# Substitutions in a minibinder against a LysR family regulator

The target is a DNA-binding transcriptional regulator of the LysR family, from Pseudomonadota.

Target sequence: MHFDFIDLRLFIAVVEAGSITAGADRACLSLASASARIRGLEQQAGVQLLTRNSRGVHPTTAGECLLHHARQLLQQTARLQGEMSEYAQNACELRIIANTVATAAFLPELLADFLVLHPQMKIVLEEMPSTAIAQAVIEQTADIGIVADHADTRGLQRYPFRDDKLVVVIPHDHPLSAQTSVTFPQALSYDFIGLARDSALQQHLSQQALRLGRAIRFRAQVNSVEVICRMVGRGAGIAIVPHEIARHLPANRLHFIALAEPWAVRQLAIVVRQFALLPLPAQQLVTFLRQQA

Starting binder sequence: MRRRLWILYVFKNELSGRYIVNVYIYESDDGDDDSSFKPFGSFFVDSEEQARRAVEVLVRRYGLKLRYVSYLDGVYTFYFSD

Predicted complex (target, then binder):
């Protein structure tokens, strides 16, 4: 008797559903394909495996025998595959180097989910400026990097990851609160709370101001978006920050206003040397990070 | 329209004492009988509770909708659509 596992799975689905139509749907087969496979099984067995009456489709005595063995065979195949795959499993430490937005806003939940799926793996996540991440991946100090789209990644493979959106943060009673969006020239009329001079975000904003022939007037420069938002909430100035970081901070009477600039939306990318040459655990992590929910 | 069925086999490996979540994707093109199970991955955890959590992560991550569950001889078989 010749059959494949698709035939066995279909036969089980048909019996459990009580109809060939519903069984075909459960097995993701067309009705025509399912009917042909059932007829093929009966021809090879030399007996009827199903009967039809006003109450639907039912197994014959021979059909019940097939059903019992089909269930056992499919389960044993799954056990074989799973247990053999366990020998290929590697426990290892994965090193990821990512920019501030990826580290603070996107990676914590994703990496937690990955570790639940792979309890033998360990992850070291290190934050670096995008300009340094590409070089670290080239030099093999990390297998996986996450950068903003303006970073020079020549010689690396890139994969889309997430969007990073910059917003203007103001206190609740600020003059700009009457607007649904603000241009960068409008924002530059006010005093800023910014990040340190070596911050990639700060350098980016300063370059954008220079293109307008302007400079950012800083009241303070600090080391974190959280400190910025706390100072802005007290009325010390305004800021431009990544929305995904700021929206999860404790509320301090803040308003977020869209920054109406084409450069306000930045695309994050995963960078690797060559995906096919990565260790299998690193390939699994890259694949996991690339998948949208 | 493509039809995808996710099949998750959840069972204990009696030799290792660990739990396995073995995941297949069955995919068929409309009007094409050339369909196959494609291995998506196998996940190895240390308890039944960890296996439950792993299934929950997969469901959330891939937007899976439960179609039905069966149980036979120590194996849970979950059928999802995406």
């Amino acid at each position: 008797m010749h059959f494949d596992f698709i035939d066995l799975r279909l036969f089980i689905a048909v019996v459990e559903a009580g109809s060939i139509t519903a069984g075909a749907d459960r097995a993701c087969l067309s009705l025509a394909s399912a009917s042909a496979r059932i007829r093929g099984l009966e021809q090879q067995a030399g007996v009827q495996l199903l009967t039809r009456n006003s109450r639907g489709v039912h197994p014959t005595t021979a059909g019940e025998c097939l059903l019992h063995h089909a269930r056992q065979l499919l389960q044993q195949t799954a056990r074989l595959q799973g247990e053999m795959s366990e020998y290929a499993q590697n426990a290892c430490e994965l090193r990821i180097i990512a920019n501030t937005v990826a580290t603070a806003a996107f990676l914590p939940e994703l990496l937690a989910d990955f570790l639940v799926l792979h309890p033998q793996m360990k992850i070291v996540l290190e934050e670096m400026p995008s300009t340094a991440i590409a070089q670290a991946v080239i030099e093999q100090t990390a297998d996986i990097g996450i950068v903003a789209d303006h970073a020079d990644t020549r010689g690396l493979q890139r994969y889309p990851f997430r969007d990073d959106k910059l917003v203007v943060v103001i206190p609740h009673d600020h003059p700009l609160s009457a607007q649904t969006s603000v241009t960068f020239p409008q924002a530059l009329s006010y005093d800023f709370i910014g990040l340190a001079r070596d911050s990639a975000l700060q350098q980016h904003l300063s370059q954008q101001a220079l293109r307008l022939g302007r400079a950012i007037r800083f009241r303070a420069q600090v080391n974190s978006v959280e400190v910025i938002c706390r100072m802005v909430g007290r009325g010390a100035g305004i800021a431009i920050v990544p929305h995904e970081i700021a929206r999860h901070l404790p509320a301090n009477r803040l308003h977020f206003i869209a920054l109406a600039e084409p450069w306000a939306v930045r695309q994050l990318a995963i960078v690797v040397r060559q995906f096919a040459l990565l260790p299998l655990p690193a390939q699994q992590l890259v694949t996991f990070l690339r998948q949208q929910a | 329209m493509r039809r995808r069925l996710w099949i998750l086999y959840v069972f204990k490996n009696e030799l290792s004492g660990r739990y396995i979540v073995n995941v297949y994707i069955y995919e068929s093109d409309d009007g094409d009988d050339d369909s196959s199970f494609k291995p998506f991955g196998s996940f190895f955890v240390d308890s039944e509770e960890q296996a439950r959590r792993a299934v929950e992560v997969l469901v959330r991550r891939y937007g899976l909708k439960l179609r039905y569950v069966s149980y036979l001889d120590g194996v849970y078989t979950f059928y999802f659509s995406d």

Every structure and binding outcome here is a computational prediction, not a measurement.

## L72F+V75M

What is the predicted verdict on L72F+V75M: tighter, looser or unchanged binding?

Result: Tighter, by prediction. This variant becomes the parent sequence, on which further substitutions build.

On the binder's fourth strand, Phe72 keeps leucine's contacts with target Arg71 and Gln75 and adds Gln72. On the fifth, Met75 reaches beyond target Gln75 to Ala78 and Arg79. The larger side chains probably cover this helix more fully, though neither is tested alone.

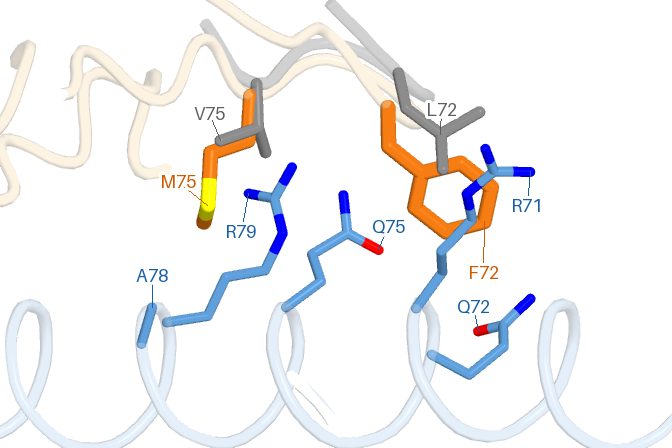
L72F+V75M beside target Arg71, Gln72, Gln75, Ala78 and Arg79, with old side chains gray, new ones orange and target residues blue. Each close-up shows one of several predicted models, with close polar atoms joined by dashes; only those that persist from model to model count as bonds in the text.

## R4W+F43L+F44D

Is R4W+F43L+F44D bad news for predicted binding?

Result: Yes, it suffers badly, and the parent sequence stays.

The variant cannot be placed reliably on the target. In the parent's third strand, Phe43 rests against target Leu117 and His118, and Phe44 against Ser85, Glu86 and Gln89. Removing both rings and putting a negative charge near Glu86 may explain the loss. Binder Arg4 only grazed target Cys28.

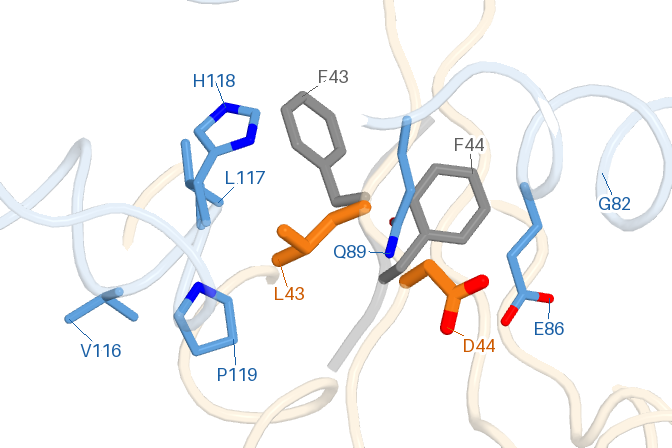
F43L+F44D laid onto the parent's pose, near target Glu86, Gln89, Leu117 and His118.

## V45F

Is V45F likely to reinforce the interaction?

Result: Yes, it is predicted to, and V45F is carried forward.

Valine on the binder's third strand reached only target Pro119, whereas phenylalanine also meets Leu117. The ring probably buries more of this nonpolar patch.

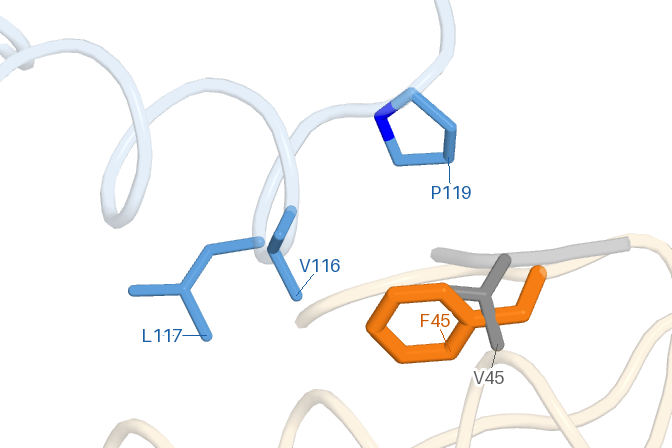
V45F beside target Val116, Leu117 and Pro119.

## F11V+R18K+A54L

Does F11V+R18K+A54L leave modelled binding better or worse than the parent's?

Result: Far worse, so it is discarded.

No dependable binding arrangement emerges. The parent's Phe11 lies against target Ala78 and Arg79, while its Arg18 forms a salt bridge with Glu86 and a hydrogen bond with Gln89. Valine and lysine may not reproduce these strand contacts. Leu54 could also crowd the binder's helix, where alanine just brushed target Val116 and Leu117.

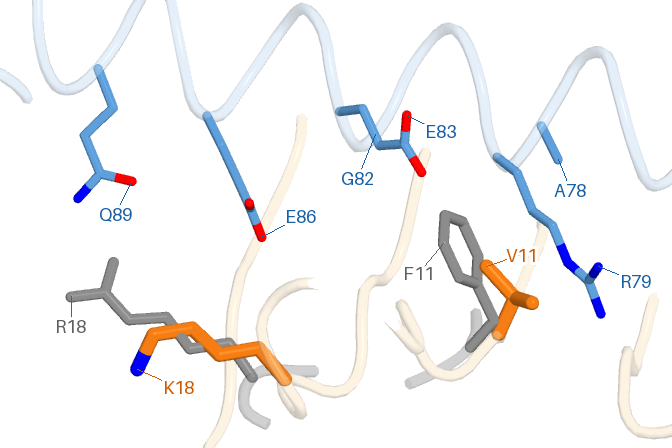
F11V+R18K near target Ala78, Arg79, Glu86 and Gln89.

## Q50Y+M75L+Y79E

Would you expect Q50Y+M75L+Y79E to bind more tightly or more loosely?

Result: More loosely, by prediction. The parent sequence stands.

Binder Leu75 retains target Gln75 but gives up Ala78 and Arg79, suggesting that methionine's reach matters. Binder Tyr50 finds no stable partner, where glutamine skimmed Pro119. Binder Glu79 gains a salt bridge to target Arg26, apparently too little to compensate.

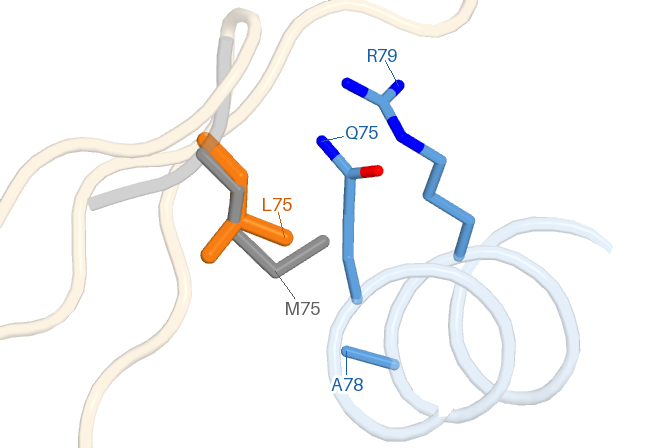
M75L beside target Gln75, Ala78 and Arg79.

## Y26M+D32Q+R60K

Is the computed verdict on Y26M+D32Q+R60K tighter, looser or the same?

Result: About the same, and the parent is retained.

Binder residue 26 shifts from target Ile6 to Ala27 and Cys28. Loop residue Gln32 loses aspartate's hydrogen bond to target Ser33, and Lys60 loses arginine's salt bridge to Asp113. New contacts elsewhere, including binder Asp34 with target Ile6, may offset these losses.

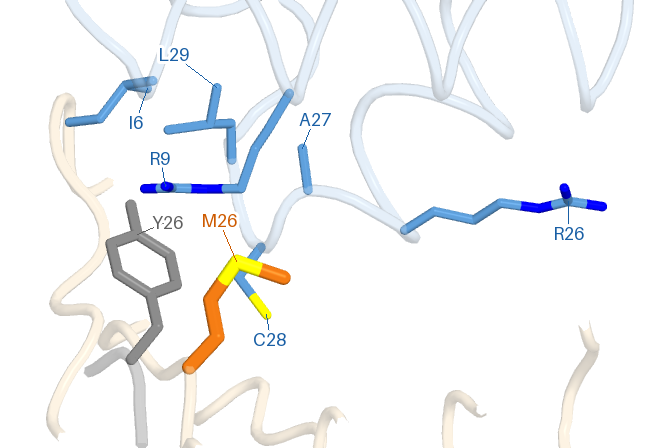
Y26M among target Ile6, Arg9, Ala27 and Cys28.

## Y9N+R61H+D73N

Does Y9N+R61H+D73N spell trouble for predicted binding?

Result: No, modelled binding improves, and all three are kept.

Arg61 in the binder's helix sat near target Arg162, a like charge. Histidine probably relieves that repulsion while still contacting Phe288 and Gln291. In a binder loop, Asn73 adds a hydrogen bond to target Gln75, and binder Asn9 touches Ala78 as tyrosine did. Their individual shares are unknown.

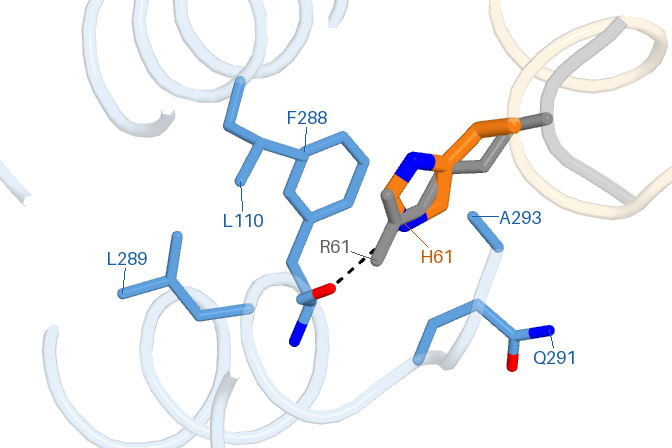
R61H near target Leu110, Phe288 and Gln291.

## F43Y

Is F43Y likely to strengthen the interaction?

Result: No, the prediction is essentially unchanged, as is the parent sequence.

Either ring on the binder lies against target Leu117 and His118. The added hydroxyl appears tolerated but gains no partner.

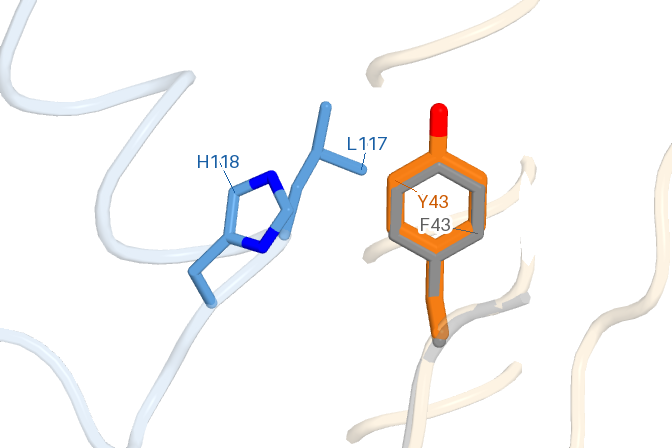
F43Y beside target Leu117 and His118.

## L15G+Y24E+F72Q

Is modelled binding better or worse with L15G+Y24E+F72Q?

Result: Neither; it looks about equal, so the parent remains.

Binder Glu24 trades tyrosine's contact with target Gln81 for a salt bridge with Arg9. Binder Gln72 covers less of the target helix than phenylalanine, though it keeps Arg71 and the backbone hydrogen bond to Gln75. Binder position 15 makes no lasting contact either way. Gains and losses may cancel.

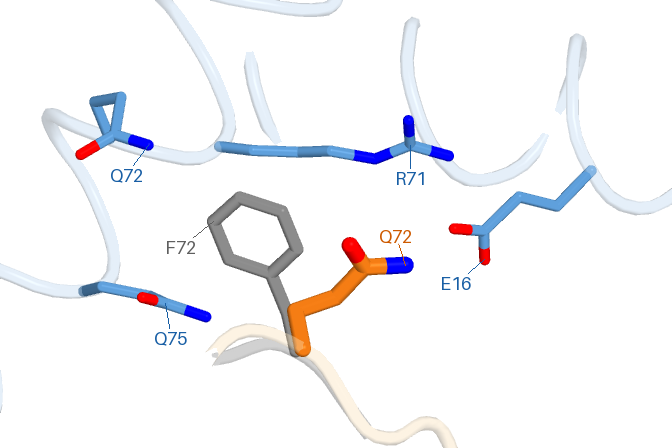
F72Q near target Glu16, Arg71, Gln72 and Gln75.

## L15R+Y26L+F43Y

Should we expect L15R+Y26L+F43Y to bind more tightly or more loosely?

Result: More tightly, the prediction says. This is the new parent sequence.

Arg15 gives a previously idle binder loop position a salt bridge with target Glu83. Leu26 keeps target Ile6 but leaves Arg9 and Cys28, while nearby binder Tyr24 gains a hydrogen bond to Thr77's backbone. Since F43Y alone was neutral, the new charge pair or this local rearrangement is the likelier cause.

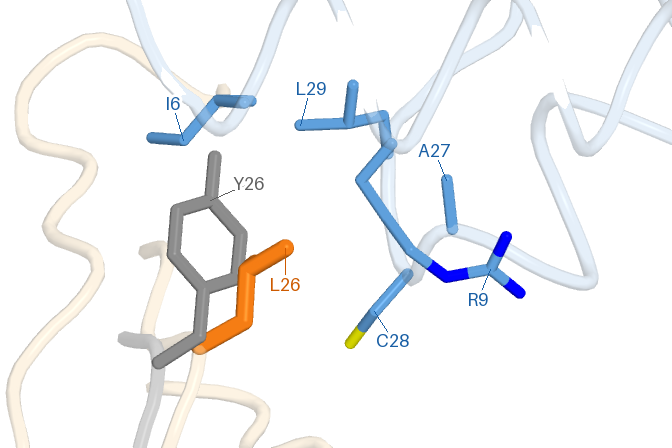
Y26L among target Ile6, Arg9, Ala27 and Cys28.

## R15S+A54F+R60F

What is the predicted verdict on R15S+A54F+R60F?

Result: Computed binding is much looser, and the variant is dropped.

The binder loses its salt bridges from Arg15 to target Glu83 and from Arg60 to Asp113. Phe54 reaches target Leu117 and Pro119, but may crowd a patch already occupied by binder Phe45. The Asp113 bridge was lost earlier without net harm, so it is unlikely to be the whole explanation.

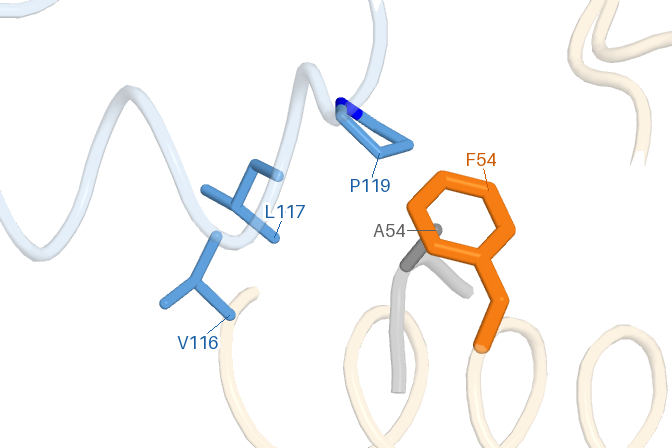
A54F beside target Val116, Leu117 and Pro119.

## L5K

Is L5K bad news for computed binding?

Result: No, it is neutral news, and the parent keeps leucine.

On the binder's first strand, lysine holds on to target Cys28 and exchanges contact with Ala27 for a salt bridge with Asp25. That pairing may only repay the lost nonpolar contact and the cost of shedding water.

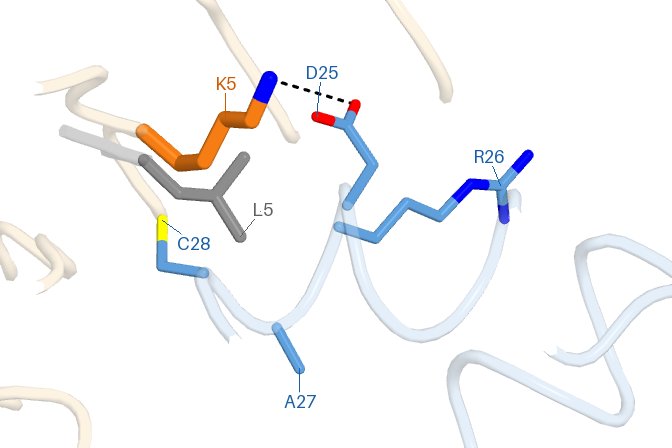
L5K beside target Asp25, Arg26, Ala27 and Cys28.

## F11L+F37W+F72L

Is the interaction likely to be reinforced by F11L+F37W+F72L?

Result: No, it is predicted to weaken. The parent sequence is kept.

Binder Leu11 loses target Ala78, and Leu72 loses its packing against Gln72 and Gln75. On the third strand, Trp37 meets target Gln81 instead of Phe5 and Ile6. Thinner helix coverage and the loss of those nonpolar partners could both contribute.

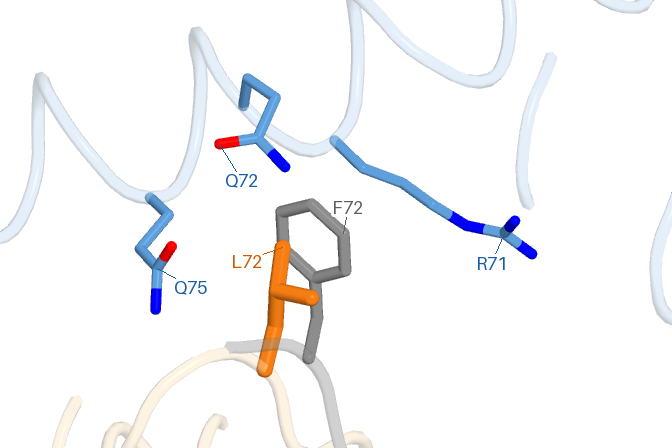
F72L beside target Arg71, Gln72 and Gln75.

## L5M+F11L+L58F

Does L5M+F11L+L58F leave predicted binding better or worse?

Result: Neither. It roughly matches the parent, which stays.

Binder Met5 only skims target Arg26 and Cys28, where leucine rested against Ala27 and Cys28. Phe58 meets target Leu117 just as leucine did. Leu11 again loses Ala78, this time without a net penalty, which suggests F11L was not the main problem in the preceding variant.

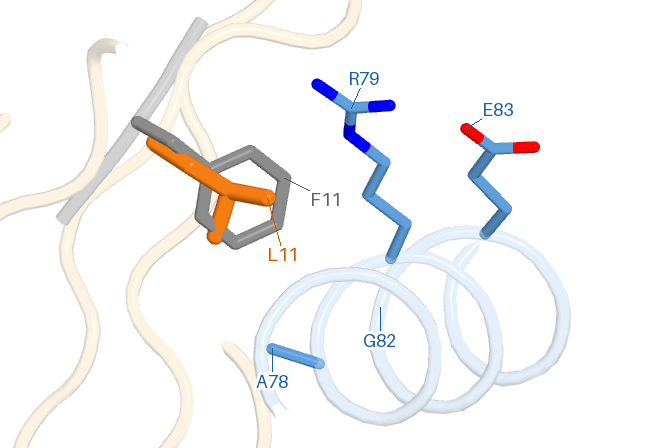
F11L near target Ala78, Arg79, Gly82 and Glu83.

## L5K+P39L+V59A

Is predicted binding tighter or looser with L5K+P39L+V59A?

Result: It is predicted to be tighter, and all three are carried forward.

Binder Lys5 again pairs with target Asp25. Leu39 only brushes Gln81 and Ser85, where proline sat against Gln81, and binder position 59 has no steady contact before or after. L5K alone was neutral, and these contacts do not explain the gain. Replacing a proline within a strand might help the binder's fold.

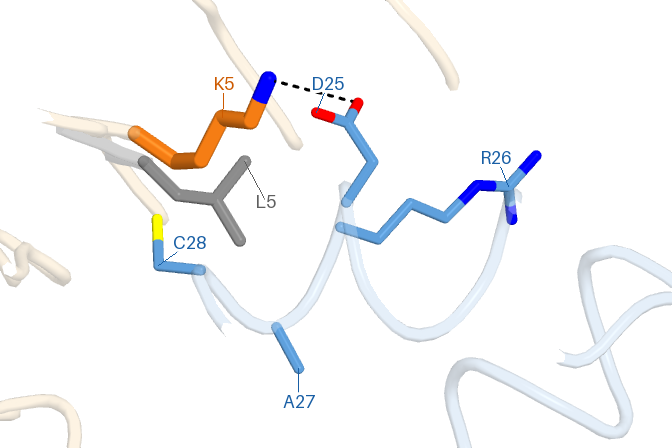
L5K next to target Asp25, Ala27 and Cys28.

## The resulting design

This last variant is the best overall, with a confidently modelled interface and far better predicted binding than the start.

Final sequence: MRRRKWILNVFKNERSGRYIVNVYILESDDGDDDSSFKLFGSYFFDSEEQARRAVEVLARHYGLKLRYVSYFNGMYTFYFSD

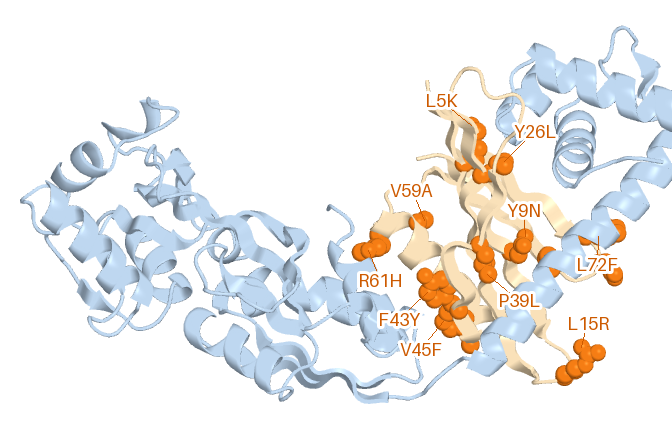
The final complex, with the target pale blue, the binder pale orange and side chains that differ from the start as orange spheres.

## What this target wants

The predictions favor broad coverage of the target helix from Arg71 to Glu86, supplied by binder Phe72, Met75, Phe11, Ile20 and Phe44. Long or aromatic side chains suit these positions, although Leu11 and Gln72 are each tolerated in one combination. Binder Asn13, Arg15, Ser16 and Arg18 complement target Glu83 and Glu86 with hydrogen bond donors and positive charge.

The target patch from Val116 to Pro119 favors nonpolar contact from binder Val57 and Leu58, with rings at 43 and 45. V45F is the only substitution shown to improve predicted binding alone. Near target Arg162, a largely uncharged residue such as binder His61 appears preferable to arginine.

The predictions caution against stripping the rings from binder positions 43 and 44 together, shortening Met75, or enlarging Ala54, though each was tried only alongside other changes. An added salt bridge, too, does not always improve predicted binding.